The starting design was a 112-residue nanobody lying across the strands of a Corynebacterium sensor histidine kinase, of which this sequence may be a single domain.

Target: TPRRTLPEQVRALAQSAQDRQRALGEPLEVQVNVVDVVGPAAEVVERVVREGLSNVVRHAHASKAVVTVDKLGDTVTVDVFDNGRGMSGKEGFGLRGLRARVEEAGGELSVEGNVLAATLPIQRKEAP

Starting binder: EVQLVESGGGLVQAGGSLRLSCVASGIILDYNITAWYRQPPGNERDWVATIAKDFVMPADSVKGRFTVSRDNAKNTLYLQMNSLEPEDTATYYCWDSRSSIWGQGTLVTVSS

Backbone model:
Amino acid sequence: TPRRTLPEQVRALAQSAQDRQRALGEPLEVQVNVVDVVGPAAEVVERVVREGLSNVVRHAHASKAVVTVDKLGDTVTVDVFDNGRGMSGKEGFGLRGLRARVEEAGGELSVEGNVLAATLPIQRKEAP
Amino acid sequence: EVQLVESGGGLVQAGGSLRLSCVASGIILDYNITAWYRQPPGNERDWVATIAKDFVMPADSVKGRFTVSRDNAKNTLYLQMNSLEPEDTATYYCWDSRSSIWGQGTLVTVSS
Repeated sequence: TPRRTLPEQVRALAQSAQDRQRALGEPLEVQVNVVDVVGPAAEVVERVVREGLSNVVRHAHASKAVVTVDKLGDTVTVDVFDNGRGMSGKEGFGLRGLRARVEEAGGELSVEGNVLAATLPIQRKEAP
Repeated sequence: EVQLVESGGGLVQAGGSLRLSCVASGIILDYNITAWYRQPPGNERDWVATIAKDFVMPADSVKGRFTVSRDNAKNTLYLQMNSLEPEDTATYYCWDSRSSIWGQGTLVTVSS
């Protein structure tokens, strides 16, 4: 069975988040702007989006979120941000695990308040 | 060296307007998520607004009053603040997602 493309995966995650919040009476609109990414980077992108949207739904007052996956040269950017309350304090277990995965793939993860942003090489960075 | 430098703060009367600037050097803001935050005296830093390539998202508390924009030719992020209220008194900071750095801040004081 053919795998879903990354855009299909991201749109499914967004729809799931919207459906979940609608069922709870706290409607959430998720806008998705995603280019396709293939190869190992795509799995990491999916995890960033999944963790980002999980954080959005945990902020009880967000009504809008944006997910963007784009390419800049040989780098993929992945951003998830919302209009709710941001995260405070130290990174939880989920974010630490995500950071490790992003860094293992040669990327960087930035988290500030209601913004989760990652950069990844399209190809895995070679060790020197 | 990567730096963000805020400017444009000052004293303004309630109902007034002020435009803040954040000039970046050592990075190019064009494709980054960048944001304005503020820290009221004696309080935690609060999110004000975020700008990404095609989207601006203000916090509910400033929606309709504050507008974020970016001038890529000048590598500068702006915050246009209208209908200012005393509750808007704070040190305003810009933040860049790629570098994860903050500016030094610019103080805005809104008097009644």

Every structure and binding outcome here was computed, with no measurement behind it. Residues are numbered sequentially along each chain, not by an antibody scheme.

At the centre, binder Ile33, Thr50, Ala52 and Met57 gathered around target Phe81. Nearby in CDR2, Phe55 rested on target Gln31, Asn33 and Val66, and Lys53 formed a salt bridge with target Asp70. In CDR3, Trp95 covered target Glu112 and Val115, while Ser97 and Ser100 hydrogen-bonded to target Ser110. The binder's framework joined in through Tyr37, Trp47 and Trp102.

Each mutant was made from the best design so far, which we will call the parent sequence.

## Mutant 1: W95F and S100K

Put simply, W95F with S100K was predicted to make the binder stick less tightly. The smaller Phe95 kept target Glu112 but lost Val115, and Lys100 lay against target Ser110 without serine's hydrogen bond. The pose also shifted, trading contacts elsewhere, so neither mutation could be blamed alone.

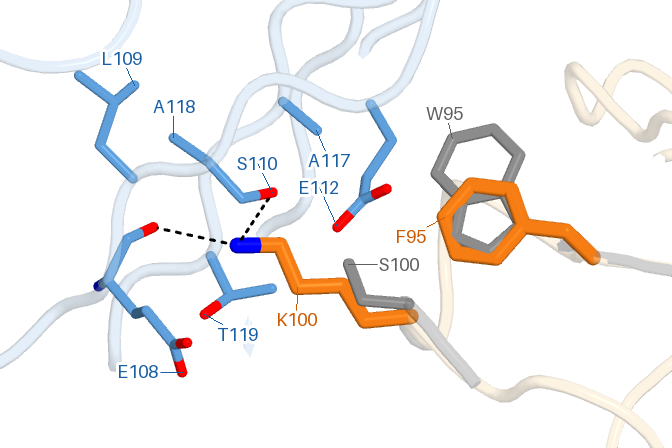
W95F and S100K near target Ser110 and Glu112, with the old binder laid onto the new pose, old side chains gray, new ones orange and target residues blue. Throughout, dashed lines are the polar contacts of just the one model drawn; the description keeps to bonds found in a majority of the models.

## Mutant 2: S97L and S100A

The computed effect of S97L and S100A on affinity was detrimental. Both hydrogen bonds to target Ser110 disappeared: Leu97 merely leaned on it, and Ala100 made no lasting contact. Ser97 had bonded through its backbone, so perhaps the loop had settled differently. Binder Ile33 also lost target Phe81, and binder Trp95 lost target Val115.

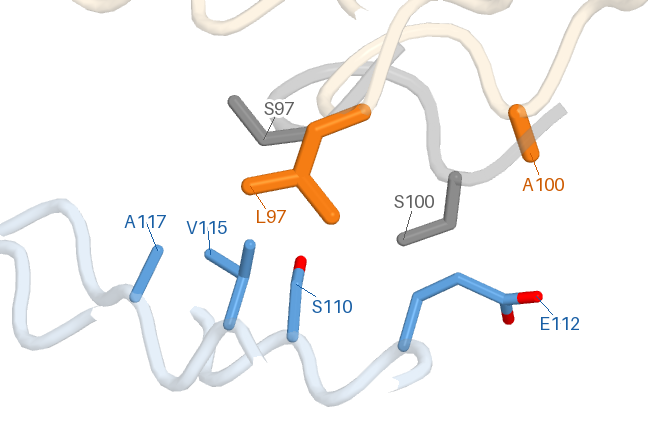
S97L and S100A near target Ser110, Glu112 and Val115.

## Mutant 3: K53Q and S100E

If K53Q and S100E were made, the prediction ran, binding would be badly compromised. The mutant could not be placed reliably on the target. Glutamine removed the charge that had paired with target Asp70, while glutamate brought negative charge toward an already acidic face. Either could have been costly.

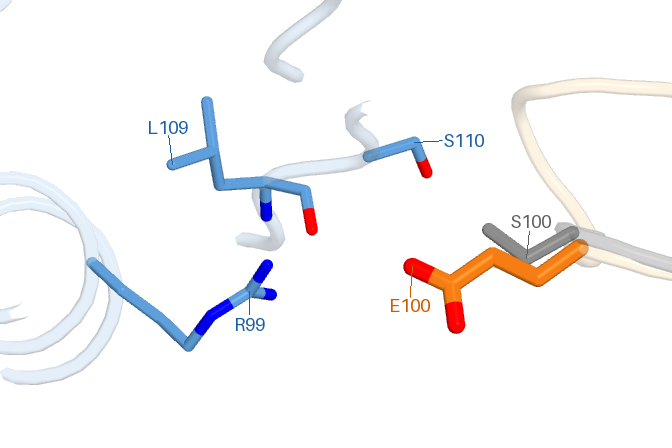
S100E, laid onto the earlier design's pose, near target Arg99, Leu109 and Ser110.

## Mutant 4: F55Y and M57L

F55Y and M57L gave a binder modelled as roughly on par with the parent sequence. Leu57 preserved methionine's contacts with target Lys64, Phe81, Asp82 and Asn83, as might suit a similarly sized hydrophobic residue. Tyr55 kept target Gln31 but let go of Asn33 and Val66. Neither mutation was kept.

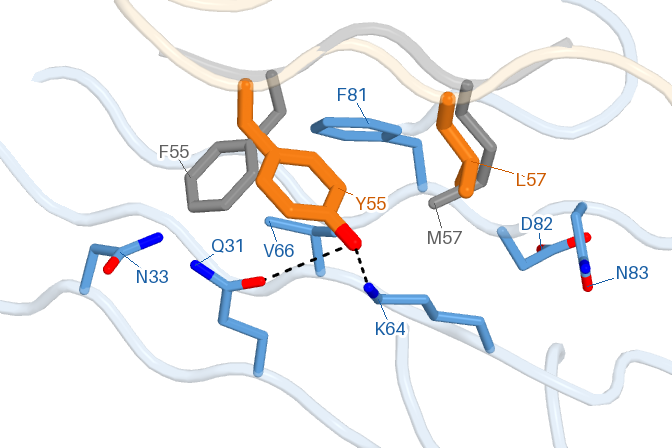
F55Y and M57L near target Gln31, Val66 and Phe81.

## Mutant 5: A52H

Given A52H, the mutant was expected to surpass the parent sequence in binding. Alanine had reached only target Phe81, whereas histidine reached Thr68 as well. Its ring probably filled space that a methyl group left open, and being both aromatic and polar, it suited those two neighbours. A52H was carried forward.

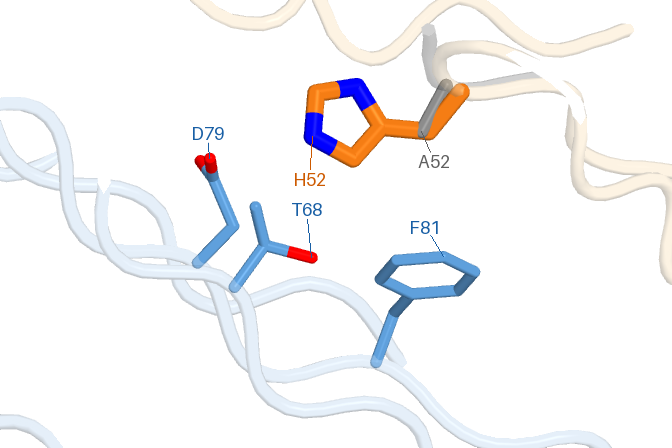
A52H beside target Thr68, Asp79 and Phe81.

## Mutant 6: D54Q and F55Y

Once the binder acquired D54Q and F55Y, the complex was predicted to be more stable. Asp54 had made no persistent contact, and Gln54 only grazed target Asn33. Tyr55 exchanged target Lys64 for Thr68 while keeping Gln31, Val66 and Phe81, and binder His52 gained a hydrogen bond to target Thr68.

Recall that tyrosine had brought no net gain in mutant 4. It may have fitted better beside His52, or shedding a negative charge may have helped against this acidic surface. Both mutations entered the parent sequence.

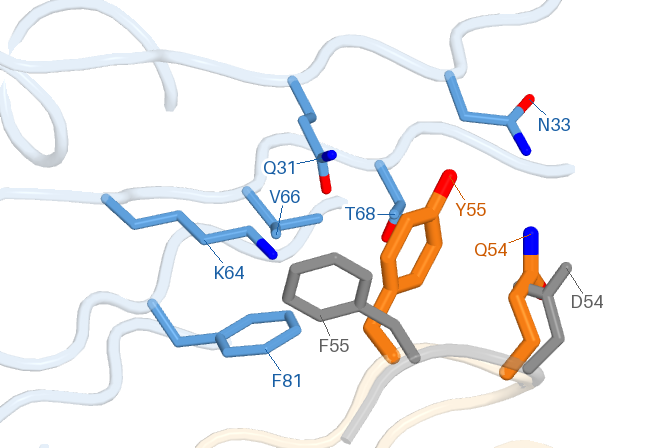
D54Q and F55Y near target Asn33, Thr68 and Phe81.

## Mutant 7: Y31R and M57L

Put simply, Y31R with M57L left the modelled binder sticking about as before. Arg31 lay on target Leu72 as tyrosine had, presumably using its hydrocarbon stem. Leu57 gave up target Ala65 and Val66, while binder Lys53 picked up target Thr68. The parent sequence stayed unchanged.

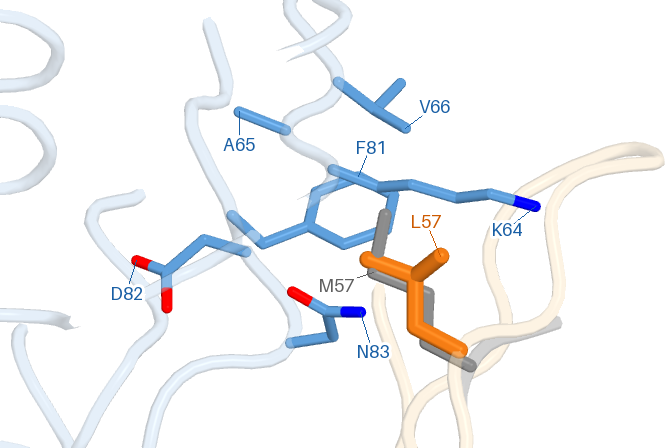
M57L near target Lys64, Ala65, Val66 and Phe81.

## Mutant 8: M57L

For M57L alone, essentially no effect on affinity was expected. Leucine lost target Ala65 but held Lys64, Val66, Phe81, Asp82 and Asn83, apparently covering enough of the patch to stand in for methionine. By comparison with mutant 7, Y31R also looked neutral. This mutant was not adopted.

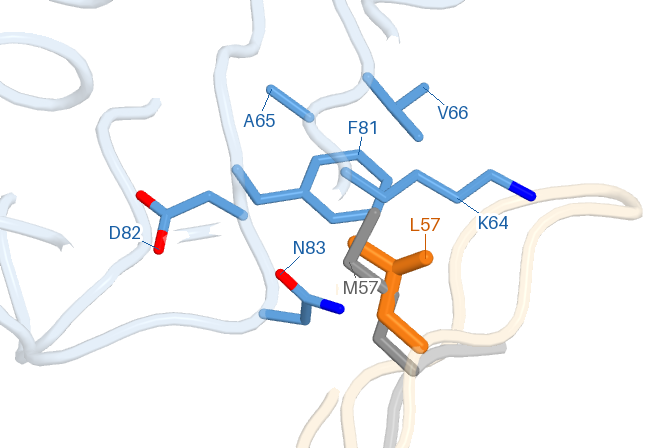
M57L among target Lys64, Val66, Phe81 and Asn83.

## Mutant 9: Y55L and R98I

Were Y55L and R98I made, predicted binding would be severely compromised. No dependable arrangement of the complex emerged. In the parent sequence, Tyr55 had spanned target Gln31, Val66, Thr68 and Phe81, while Arg98 had brushed target Leu72, Thr77, Glu108, Ser110 and Thr119. Losing the broad ring, the positive charge or both may have been responsible.

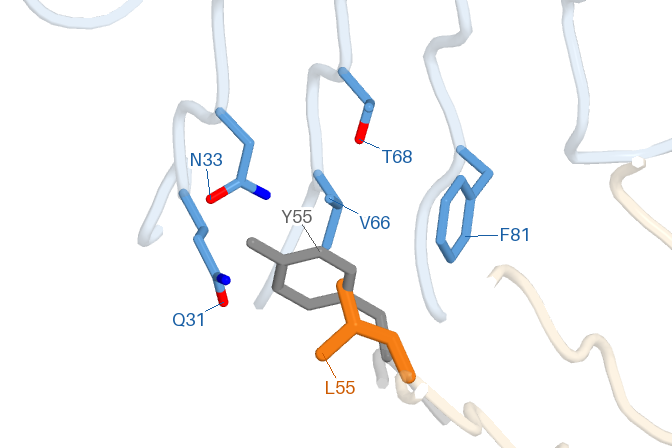
Y55L near target Gln31, Val66, Thr68 and Phe81.

## Mutant 10: Y55A and R98W

Y55A and R98W gave what was computed to be a far poorer binder than the parent sequence. Again its position on the target was uncertain. Alanine could hardly cover tyrosine's patch, and tryptophan offered bulk without arginine's charge. Because the same two positions changed together, their effects remained entangled.

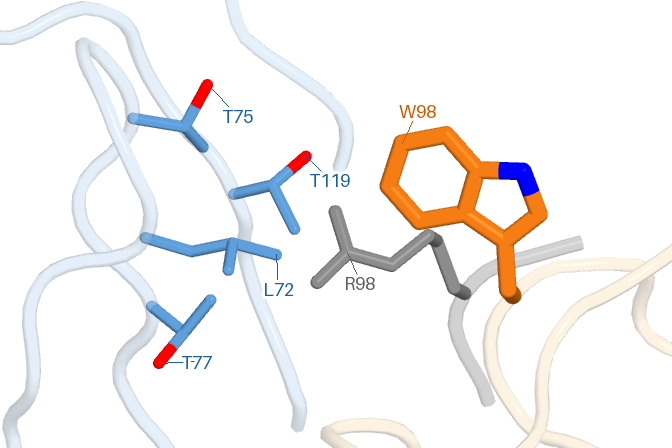
R98W near target Leu72, Thr77 and Thr119.

## Mutant 11: Y31F and R98N

Given Y31F and R98N, the mutant was expected to fall far short of the parent sequence. Phe31 kept target Leu72 and added Thr77, while Asn98 retained only faint contact with target Glu108, Ser110 and Thr119. These small changes did not explain so large a drop. Since position 31 had tolerated arginine, we might suspect the loss of Arg98's charge near target Glu108, but that mutation was never tested alone.

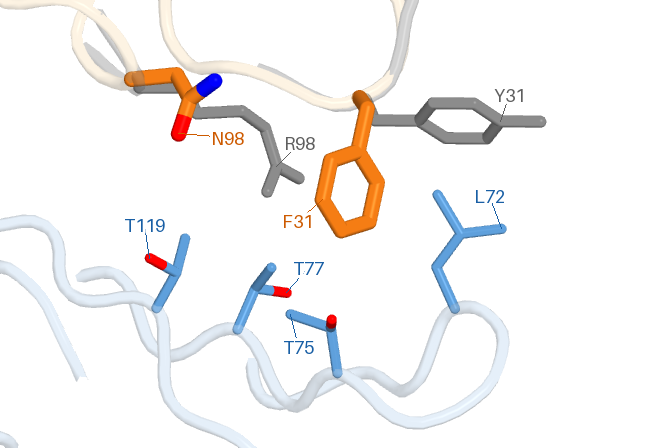
Y31F and R98N near target Leu72, Thr77 and Thr119.

## Mutant 12: I33L and M57L

With I33L and M57L in the binder, the modelled complex became more stable. Leu33 met target Asp79, Phe81 and Val115, just as isoleucine had. Leu57 again dropped only target Ala65, and binder Lys53 gained target Thr68.

Here we had a control, because M57L alone had been neutral on this same parent sequence. That pointed to I33L, at least alongside Leu57. Moving the side chain's branch away from the backbone may have improved its fit against the same partners. Both mutations were carried forward.

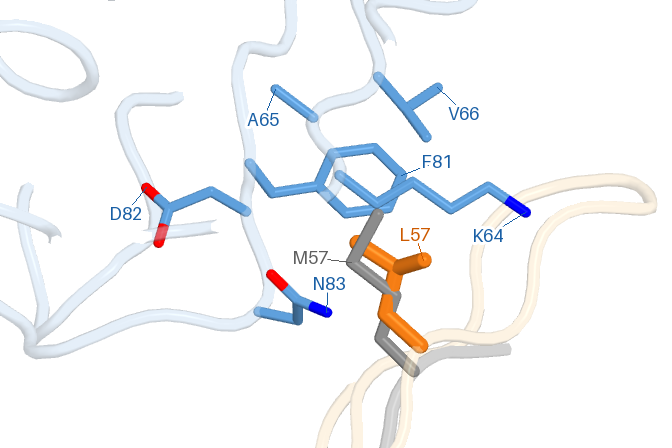
M57L beside target Val66, Phe81, Asp82 and Asn83.

## Mutant 13: L33M and Y55F

In plain terms, L33M with Y55F was predicted to make the binder stick much less tightly. Met33 kept leucine's partners and added target Ala117, but Phe55 lost target Thr68 and Phe81, and binder Lys53 also slipped off Thr68. Tyrosine's hydroxyl may have helped seat the ring, or flexible methionine may have fitted less well despite its longer reach.

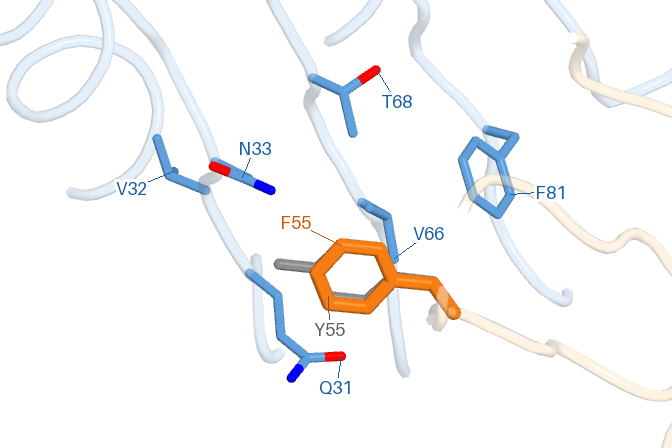
Y55F near target Gln31, Thr68 and Phe81.

## Mutant 14: L57V

The expected effect of L57V on affinity was detrimental. Valine held on to target Phe81 and Asn83 but lost Lys64, Val66 and Asp82. Methionine and leucine had both served here, so being hydrophobic seemed insufficient: the side chain probably also needed the length to cross this patch.

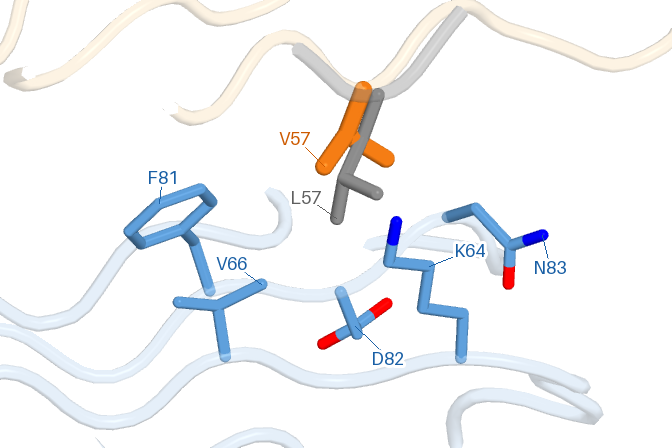
L57V near target Lys64, Val66, Phe81 and Asp82.

## Mutant 15: L33K and Y55F

If L33K and Y55F were made, binding was expected to suffer greatly. The binder found no convincing placement. Although target Asp79 offered an opposite charge, lysine would also have been buried against target Phe81 and Val115, probably at a cost. Y55F, shared with mutant 13, could also have contributed.

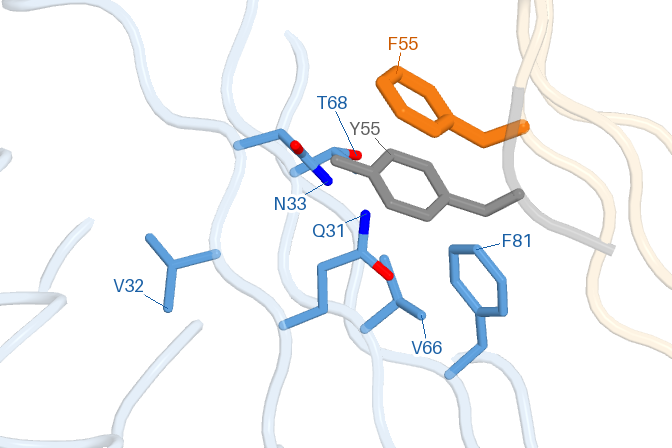
Y55F beside target Asn33, Val66 and Thr68.

## Mutant 16: Y55I and S100D

Y55I and S100D made a poorer predicted binder than the parent sequence. Ile55 kept the hydrophobic target residues Val66 and Phe81 but lost the polar Gln31, Asn33 and Thr68, and binder Lys53 lost Thr68 too. Asp100 only skimmed target Ser110, where serine had hydrogen-bonded. Either site could account for the decline.

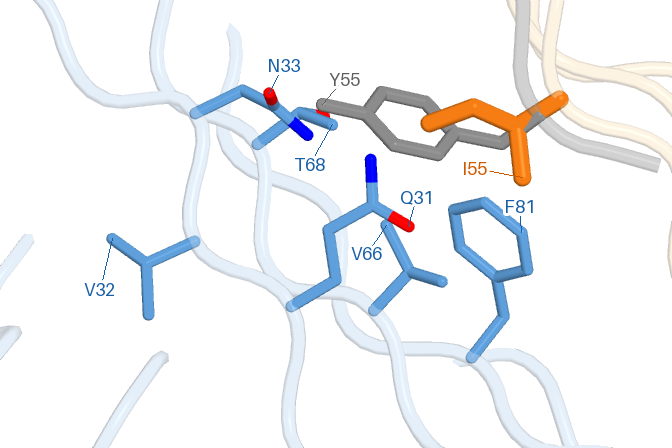
Y55I near target Gln31, Asn33, Val66 and Phe81.

## Mutant 17: L57V and S100Y

Given L57V and S100Y, the mutant was expected to bind far less well than the parent sequence. No trustworthy pose was available to inspect. Valine alone had done less harm, which suggested an added penalty for putting a bulky ring where the small Ser100 had bonded to target Ser110.

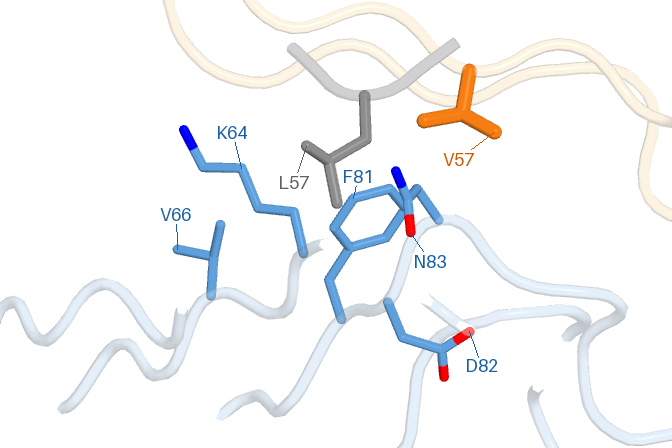
L57V beside target Lys64, Phe81 and Asn83.

## What this target wanted

The best design was mutant 12, carrying I33L, A52H, D54Q, F55Y and M57L. It was predicted to bind far better than the starting design, with a confidently modelled interface.

Final binder: EVQLVESGGGLVQAGGSLRLSCVASGIILDYNLTAWYRQPPGNERDWVATIHKQYVLPADSVKGRFTVSRDNAKNTLYLQMNSLEPEDTATYYCWDSRSSIWGQGTLVTVSS

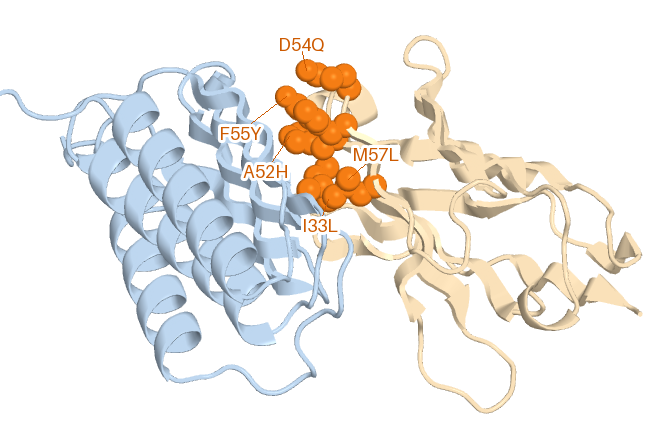
The whole final complex, with the target pale blue, the binder pale orange and side chains that differ from the start as orange spheres.

The predictions favored a close fit around target Phe81. On the binder, that meant leucine at 33, leucine or methionine at 57, and rings with polar groups at 52 and 55. In the final complex, His52 hydrogen-bonded to target Thr68 and Asp79, while Tyr55 spanned both hydrophobic and polar neighbours.

Around that centre, they favored keeping binder Lys53 and Arg98 near the target's acidic residues, Trp95 over target Glu112 and Val115, and the small Ser97 and Ser100 at target Ser110, although this evidence came from paired mutations. Binder position 31 accepted tyrosine or arginine, and the framework contacts went untested.

The predictions argued against shortening binder position 57 to valine and, less cleanly, against burying a charge at 33, removing the ring at 55, or giving up those positive charges and serine hydrogen bonds.